Biochemist: The target is the phosphohistidine phosphatase SixA from Kangiella: MRHGDAPYINGERQISETGHQQIKQMTRWFAEYLLKHETKLDTLLVSPVLRAQQTADTFEETLSSLVDYRWQRQTESLLSSESDPDMTIPYVEEATEGTTMLISHMPLVSHLWAGWLRGESQYFPTAAIGSLVFNKMNQSARKVSFHTPE

The starting minibinder is: SYERRIRYAVRASAKLAARDLERAGGVDELRVTYHVPVLDDDDNVYILEIDAHVRRRRADGGRLLIYDVDVTVRDEKGNTRKYKEHLEYLVN

Structural biologist: All the structures and effects on binding here come from computation rather than experiment.

Biochemist: What happens in the first round, with binder mutations p.Ala12Asn and p.Val36Phe?

Structural biologist: Ala12, in the binder's first helix, rests against target Pro90 and Tyr91, and Val36, in its first strand, against target Leu78 and Met87. The variant is far inferior by the score, so the starting design remains the baseline. No reliable bound arrangement emerges. Either larger side chain might crowd a snug site.

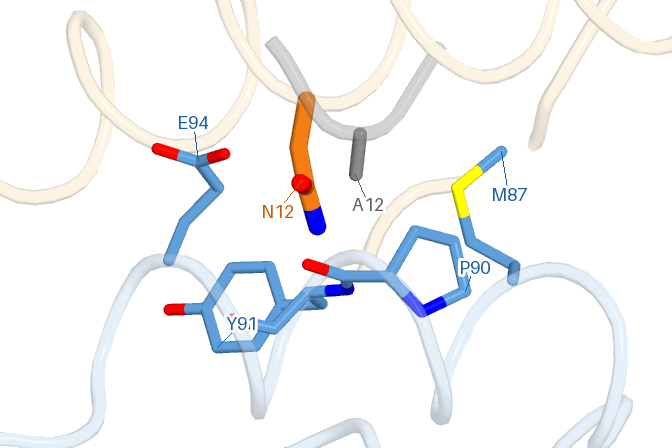
Binder mutation p.Ala12Asn, overlaid on the earlier pose, has its old side chain in gray and its new one in orange, with target Met87, Pro90, Tyr91 and Glu94 in blue. The close-ups each come from a single predicted structure, whose polar contacts are dashed; the text follows the consensus of the predictions, so the two can differ.

Biochemist: What about p.Ala9Tyr?

Structural biologist: Binder Ala9, in the same helix, touches target Tyr91. This mutation is inferior by the score and is dropped. The tyrosine meets target Leu78 and Tyr91 and hydrogen-bonds to Glu76, while binder Arg5 loses its bonds to target Thr75 and Glu76. The ring may force an unfavorable rearrangement.

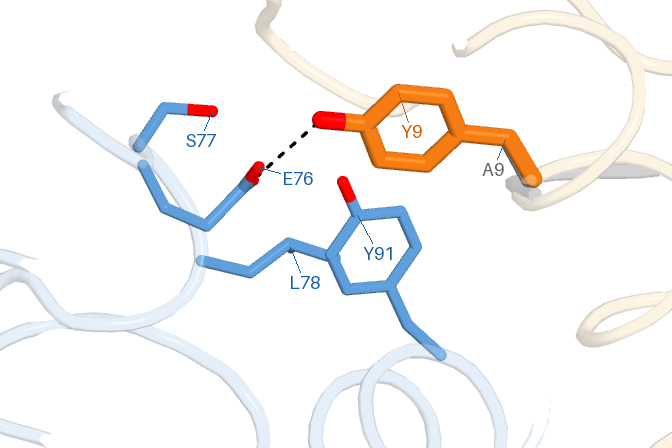
Binder mutation p.Ala9Tyr is shown with target Glu76, Leu78 and Tyr91.

Biochemist: And p.Leu39Phe with p.Asp43Tyr?

Structural biologist: Leu39, in the binder's first strand, lies against target Thr75, which Asp43 in its second strand only grazes. The score is essentially unchanged, and the baseline stays. The phenylalanine spreads over target Pro48, Thr75, Glu76 and Ser77, and the tyrosine hydrogen-bonds to Thr75, without evident benefit.

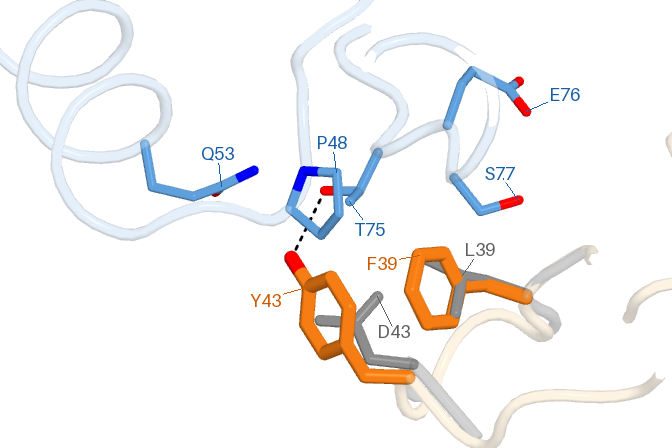
Binder mutations p.Leu39Phe and p.Asp43Tyr appear with target Pro48, Thr75, Glu76 and Ser77.

Biochemist: How do p.Tyr8Lys and p.Asp43Asn fare?

Structural biologist: Binder Tyr8 extends from the helix onto target Tyr91, Glu94 and Ala95, while binder Asp43 is peripheral. The pair is superior by the score and becomes the baseline. The lysine keeps those partners, and the asparagine has no lasting contact. Binder Arg19 and Arg23 gain salt bridges to target Glu93 and Asp86, respectively, and binder Tyr89 meets target Gln139. Both mutations make the binder more positive, which may suit this acidic surface.

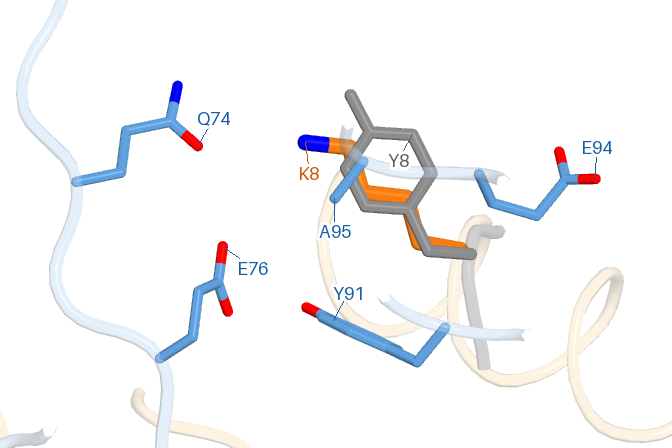
Binder mutation p.Tyr8Lys is shown with target Tyr91, Glu94 and Ala95.

Biochemist: What comes of p.Ser13Ala with p.Lys15Arg?

Structural biologist: On the binder's helix, Ser13 brushes target Met87, while Lys15 touches target Pro90 and forms salt bridges with Glu93 and Glu94. The variant scores level with the baseline and is not kept. The arginine preserves both bridges, and the alanine remains at the fringe of target Met87, so the interface changes little.

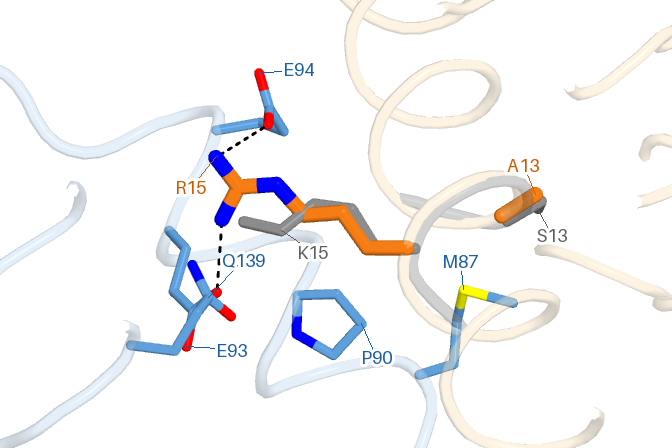
Binder mutations p.Lys15Arg and p.Ser13Ala appear with target Met87, Pro90, Glu93 and Glu94.

Biochemist: And p.Ser13Ala alone?

Structural biologist: Replacing just that serine beside target Met87 proves superior by the score, and the alanine is carried forward. Its contact is still marginal and doesn't explain the gain, but alanine favors helices more than serine does and may steady this one. The comparison suggests that p.Lys15Arg cancels the benefit in the previous round.

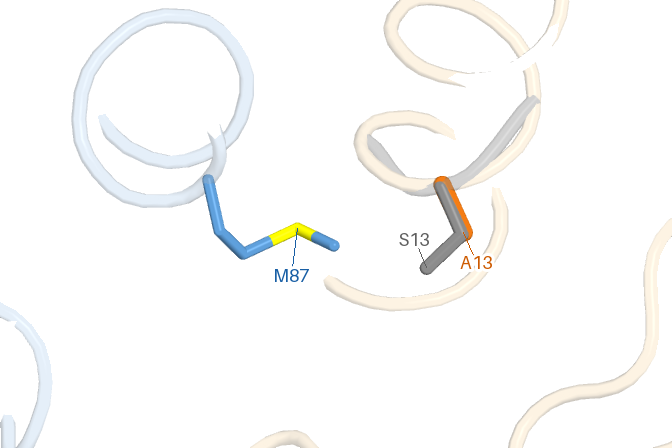
Binder mutation p.Ser13Ala is shown beside target Met87.

Biochemist: What do p.Lys8Ile and p.Leu16Arg do?

Structural biologist: Binder Lys8 lies on target Tyr91, Glu94 and Ala95, and Leu16, further along the binder's helix, on target Asp86 and Met87. By the score the variant is superior, so both join the baseline. The isoleucine covers the same patch as the lysine. The arginine keeps the leucine's partners and adds a salt bridge to target Asp84. Either nonpolar packing or the new charge pair could be responsible.

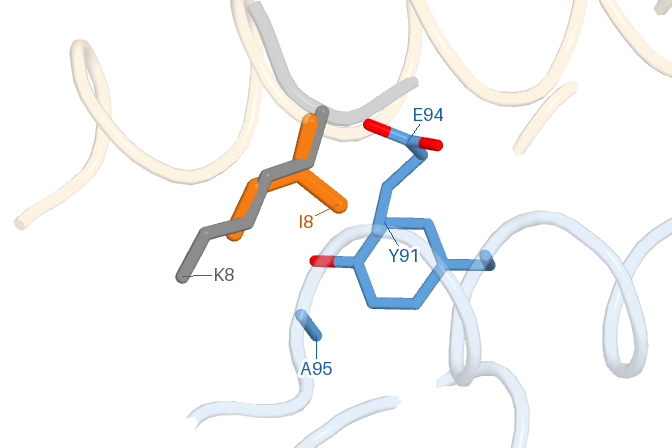
Binder mutation p.Lys8Ile appears with target Tyr91, Glu94 and Ala95.

Biochemist: How about p.Arg5Thr?

Structural biologist: Arg5, early in the binder's helix, hydrogen-bonds to the backbone of target Thr75 and pairs with target Glu76. The score hardly moves, and the arginine stays. Threonine gives up both interactions and merely skims target Tyr91, so those bonds may contribute little overall.

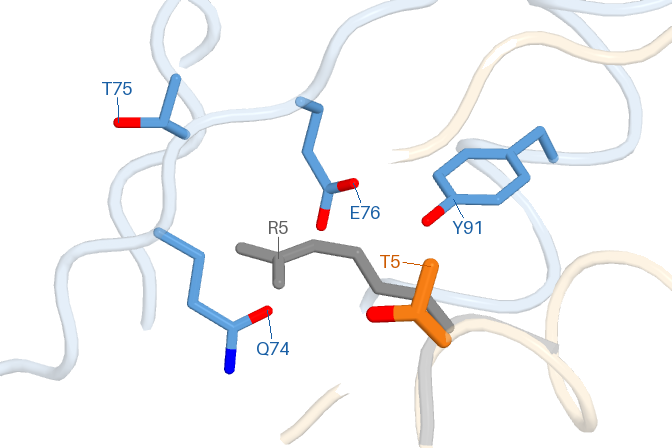
Binder mutation p.Arg5Thr is shown with target Thr75, Glu76 and Tyr91.

Biochemist: And p.Glu88Arg?

Structural biologist: Glu88, in the binder's fourth strand, has no consistent partner on the target. The result is a tie, leaving the baseline intact. Arginine finds no partner either, which suggests that positive charge away from the interface is not enough.

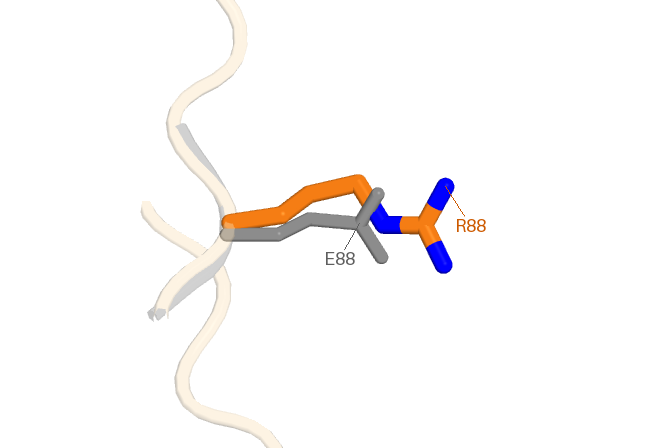
Binder mutation p.Glu88Arg is shown with no target residue near enough to draw.

Biochemist: What happens with p.Arg16Tyr and p.Leu39His?

Structural biologist: Binder Arg16 pairs with target Asp84 and lies against Asp86 and Met87, while binder Leu39 touches target Thr75 and Ser77. This combination is inferior by a wide margin in the score and is discarded. The tyrosine keeps the packing but loses the salt bridge, and the histidine reaches target Pro48 and hydrogen-bonds to Ser77. The lost charge pair is a plausible cause, though partly burying a polar histidine could also cost something.

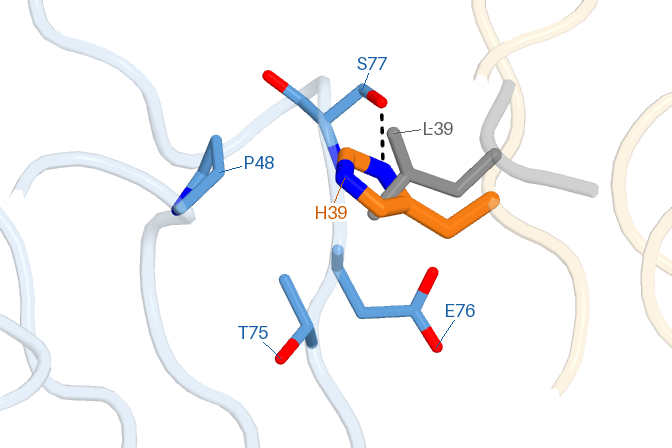
Binder mutation p.Leu39His appears with target Pro48, Thr75 and Ser77.

Biochemist: What about p.Arg5Met with p.Ala13Gln?

Structural biologist: Binder Arg5 bonds to target Thr75 and Glu76, and binder Ala13 just reaches target Met87. The score marks this variant as far inferior, and neither mutation is kept. Both new side chains make only glancing contact, while binder Lys15 comes off target Pro90 and binder Tyr34 off target Met87. Since threonine is tolerated at position 5, I suspect the bulkier glutamine at 13, although no round isolates it.

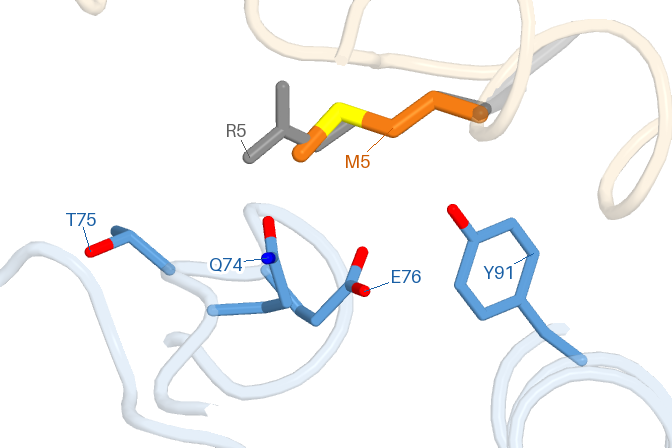
Binder mutation p.Arg5Met is shown with target Thr75, Glu76 and Tyr91.

Biochemist: How does p.Tyr89Leu do?

Structural biologist: Tyr89, in the binder's fourth strand, leans on target Gln139. The variant is comparable by the score, so the baseline holds. Leucine touches target Asn138 as well as Gln139, suggesting that this contact needs no aromatic ring.

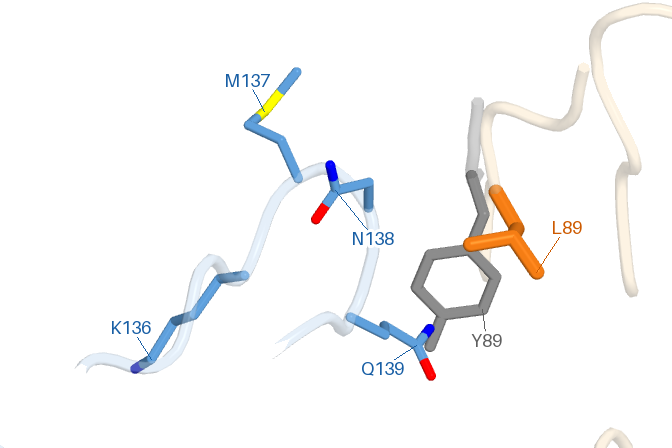
Binder mutation p.Tyr89Leu appears with target Asn138 and Gln139.

Biochemist: And p.Arg19His?

Structural biologist: From the helix, binder Arg19 forms a salt bridge with target Glu93 and a hydrogen bond with Gln139. The score shows no real difference, and the baseline is retained. Histidine makes no persistent contact. Perhaps water competes for the arginine's bonds, leaving them worth little.

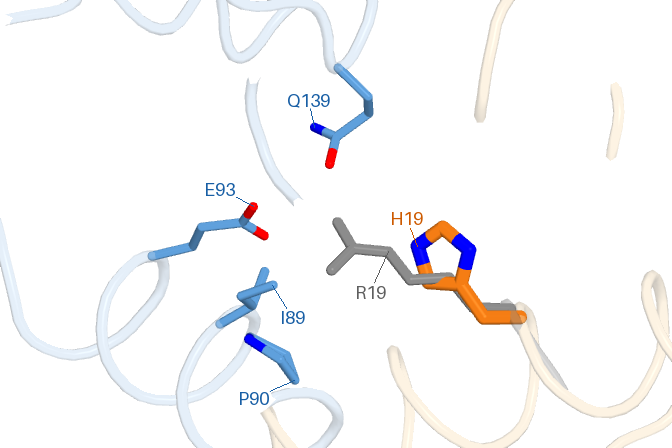
Binder mutation p.Arg19His is shown with target Glu93 and Gln139.

Biochemist: What of p.Ile8Trp with p.Pro37Thr?

Structural biologist: Binder Ile8 covers target Tyr91, Glu94 and Ala95, and Pro37, in the binder's first strand, sits against target Ser77 and Leu78. The pair comes out inferior by the score and is set aside. Tryptophan keeps the same partners, while threonine leaves target Leu78 and hydrogen-bonds through its backbone to Ser77. Binder Arg19 and Tyr89 both lose target Gln139. The large ring or the loss of proline's rigidity may shift the fit.

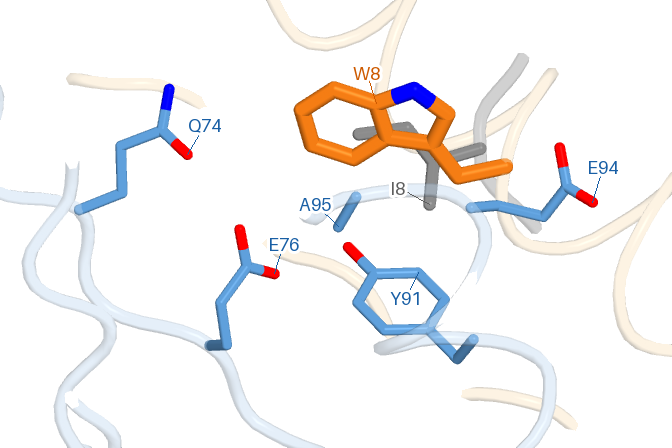
Binder mutation p.Ile8Trp appears with target Tyr91, Glu94 and Ala95.

Biochemist: How do p.Arg23His and p.Leu90Ala compare with the baseline?

Structural biologist: Arg23, in the binder's helix, now only grazes target Asp86, and Leu90, in its fourth strand, has no regular target partner. The score is about the same, and neither is adopted. Neither replacement engages the target, consistent with peripheral positions.

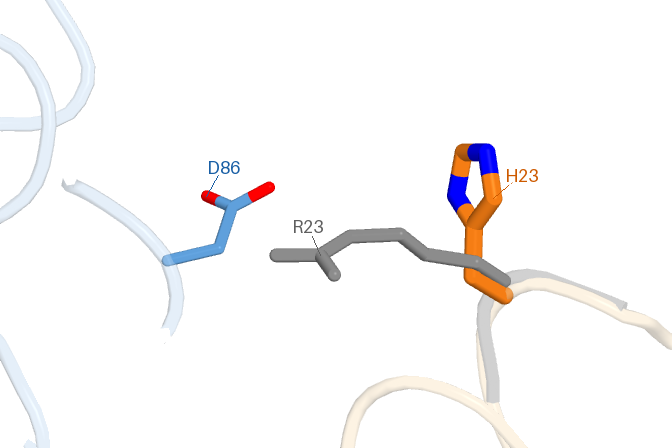
Binder mutation p.Arg23His is shown beside target Asp86.

Biochemist: And p.Pro37Ala?

Structural biologist: Binder Pro37 contacts target Ser77 and Leu78. This round is also even by the score, so proline stays. Alanine scarcely reaches either residue, but binder Val36 picks up target Leu78, possibly compensating. Proline's rigidity therefore seems dispensable.

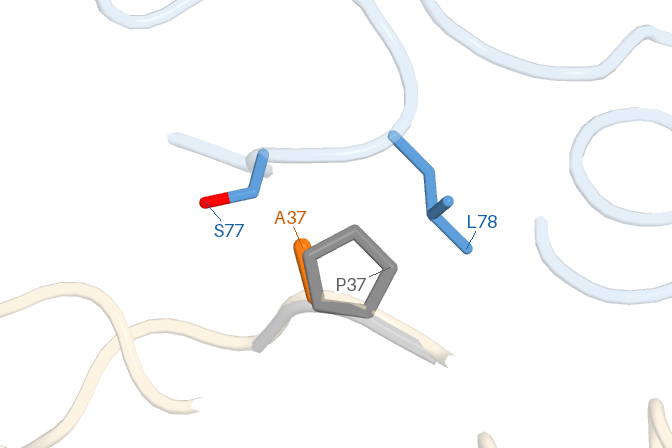
Binder mutation p.Pro37Ala appears with target Ser77 and Leu78.

Biochemist: What follows from p.Ile8Val with p.Arg19Lys?

Structural biologist: Binder Ile8 rests on target Tyr91, Glu94 and Ala95, and binder Arg19 bonds to target Glu93 and Gln139. The variant is neither superior nor inferior by the score, and the baseline stands. Valine covers the same patch, so a smaller branched residue may suffice. Lysine only brushes target Ile89, while binder Arg4 gains hydrogen bonds to target Gln74 and the Ala95 backbone.

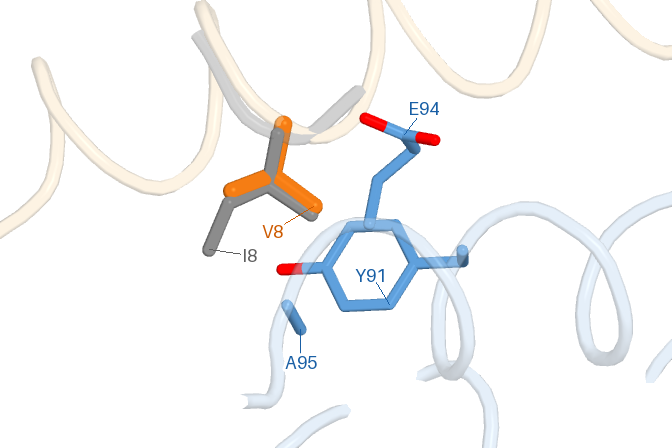
Binder mutation p.Ile8Val is shown with target Tyr91, Glu94 and Ala95.

Biochemist: And p.Arg11Lys with p.Arg19Lys?

Structural biologist: Arg11, in the binder's helix, lies against target Glu94, and binder Arg19 again starts on target Glu93 and Gln139. The score is much the same, so neither is carried forward. Binder Lys11 keeps its predecessor's contact, probably through a similar long side chain, while Lys19 just skims target Ile89.

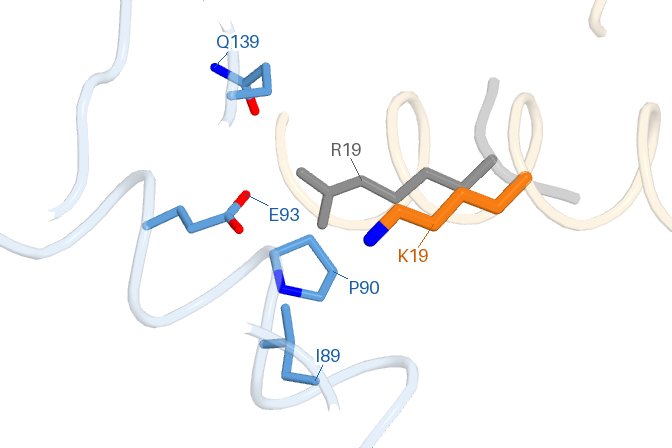
Binder mutation p.Arg19Lys appears with target Ile89, Glu93 and Gln139.

Biochemist: Which design ranks highest overall?

Structural biologist: The baseline carrying p.Tyr8Ile, p.Ser13Ala, p.Leu16Arg and p.Asp43Asn relative to the start. It is far superior to the starting design by the score, and its interface is confidently predicted. Its sequence is: SYERRIRIAVRAAAKRAARDLERAGGVDELRVTYHVPVLDDDNNVYILEIDAHVRRRRADGGRLLIYDVDVTVRDEKGNTRKYKEHLEYLVN

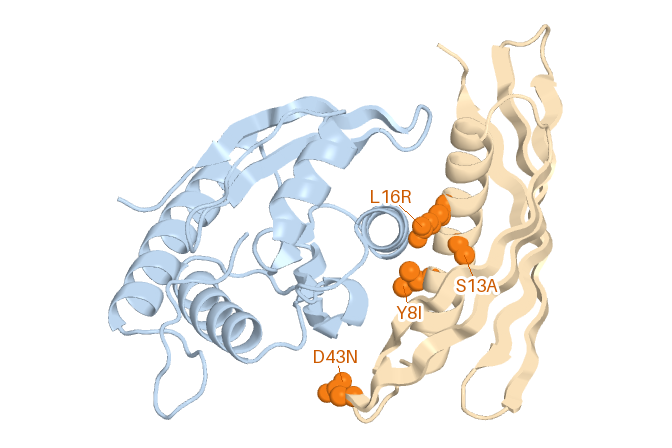
The whole final complex shows the target in pale blue and the binder in pale orange, with side chains that differ from the start as orange spheres.

Biochemist: So what does this target want from a binder?

Structural biologist: The predictions favor a helix lying across target Met87, Pro90 and Tyr91, with positive side chains reaching the surrounding acids. On the binder, that means Arg16 for target Asp84, Lys15 for target Glu93 and Glu94, a branched nonpolar residue at position 8, and alanines at 9, 12 and 13. Alongside, binder Tyr34, Val36, Pro37 and Leu39 supply largely nonpolar packing against target Met87, Leu78, Ser77 and Thr75.

Binder positions 11, 19, 23 and 88 to 90 tolerate the replacements tried, as position 5 does threonine and 37 alanine. The predictions disfavor tyrosine at 9. Less certainly, because these mutations come in pairs, they argue against enlarging 12, 13 or 36, giving up Arg16, or placing tryptophan at 8, threonine at 37 or histidine at 39. Extra contacts alone do not ensure better predicted binding.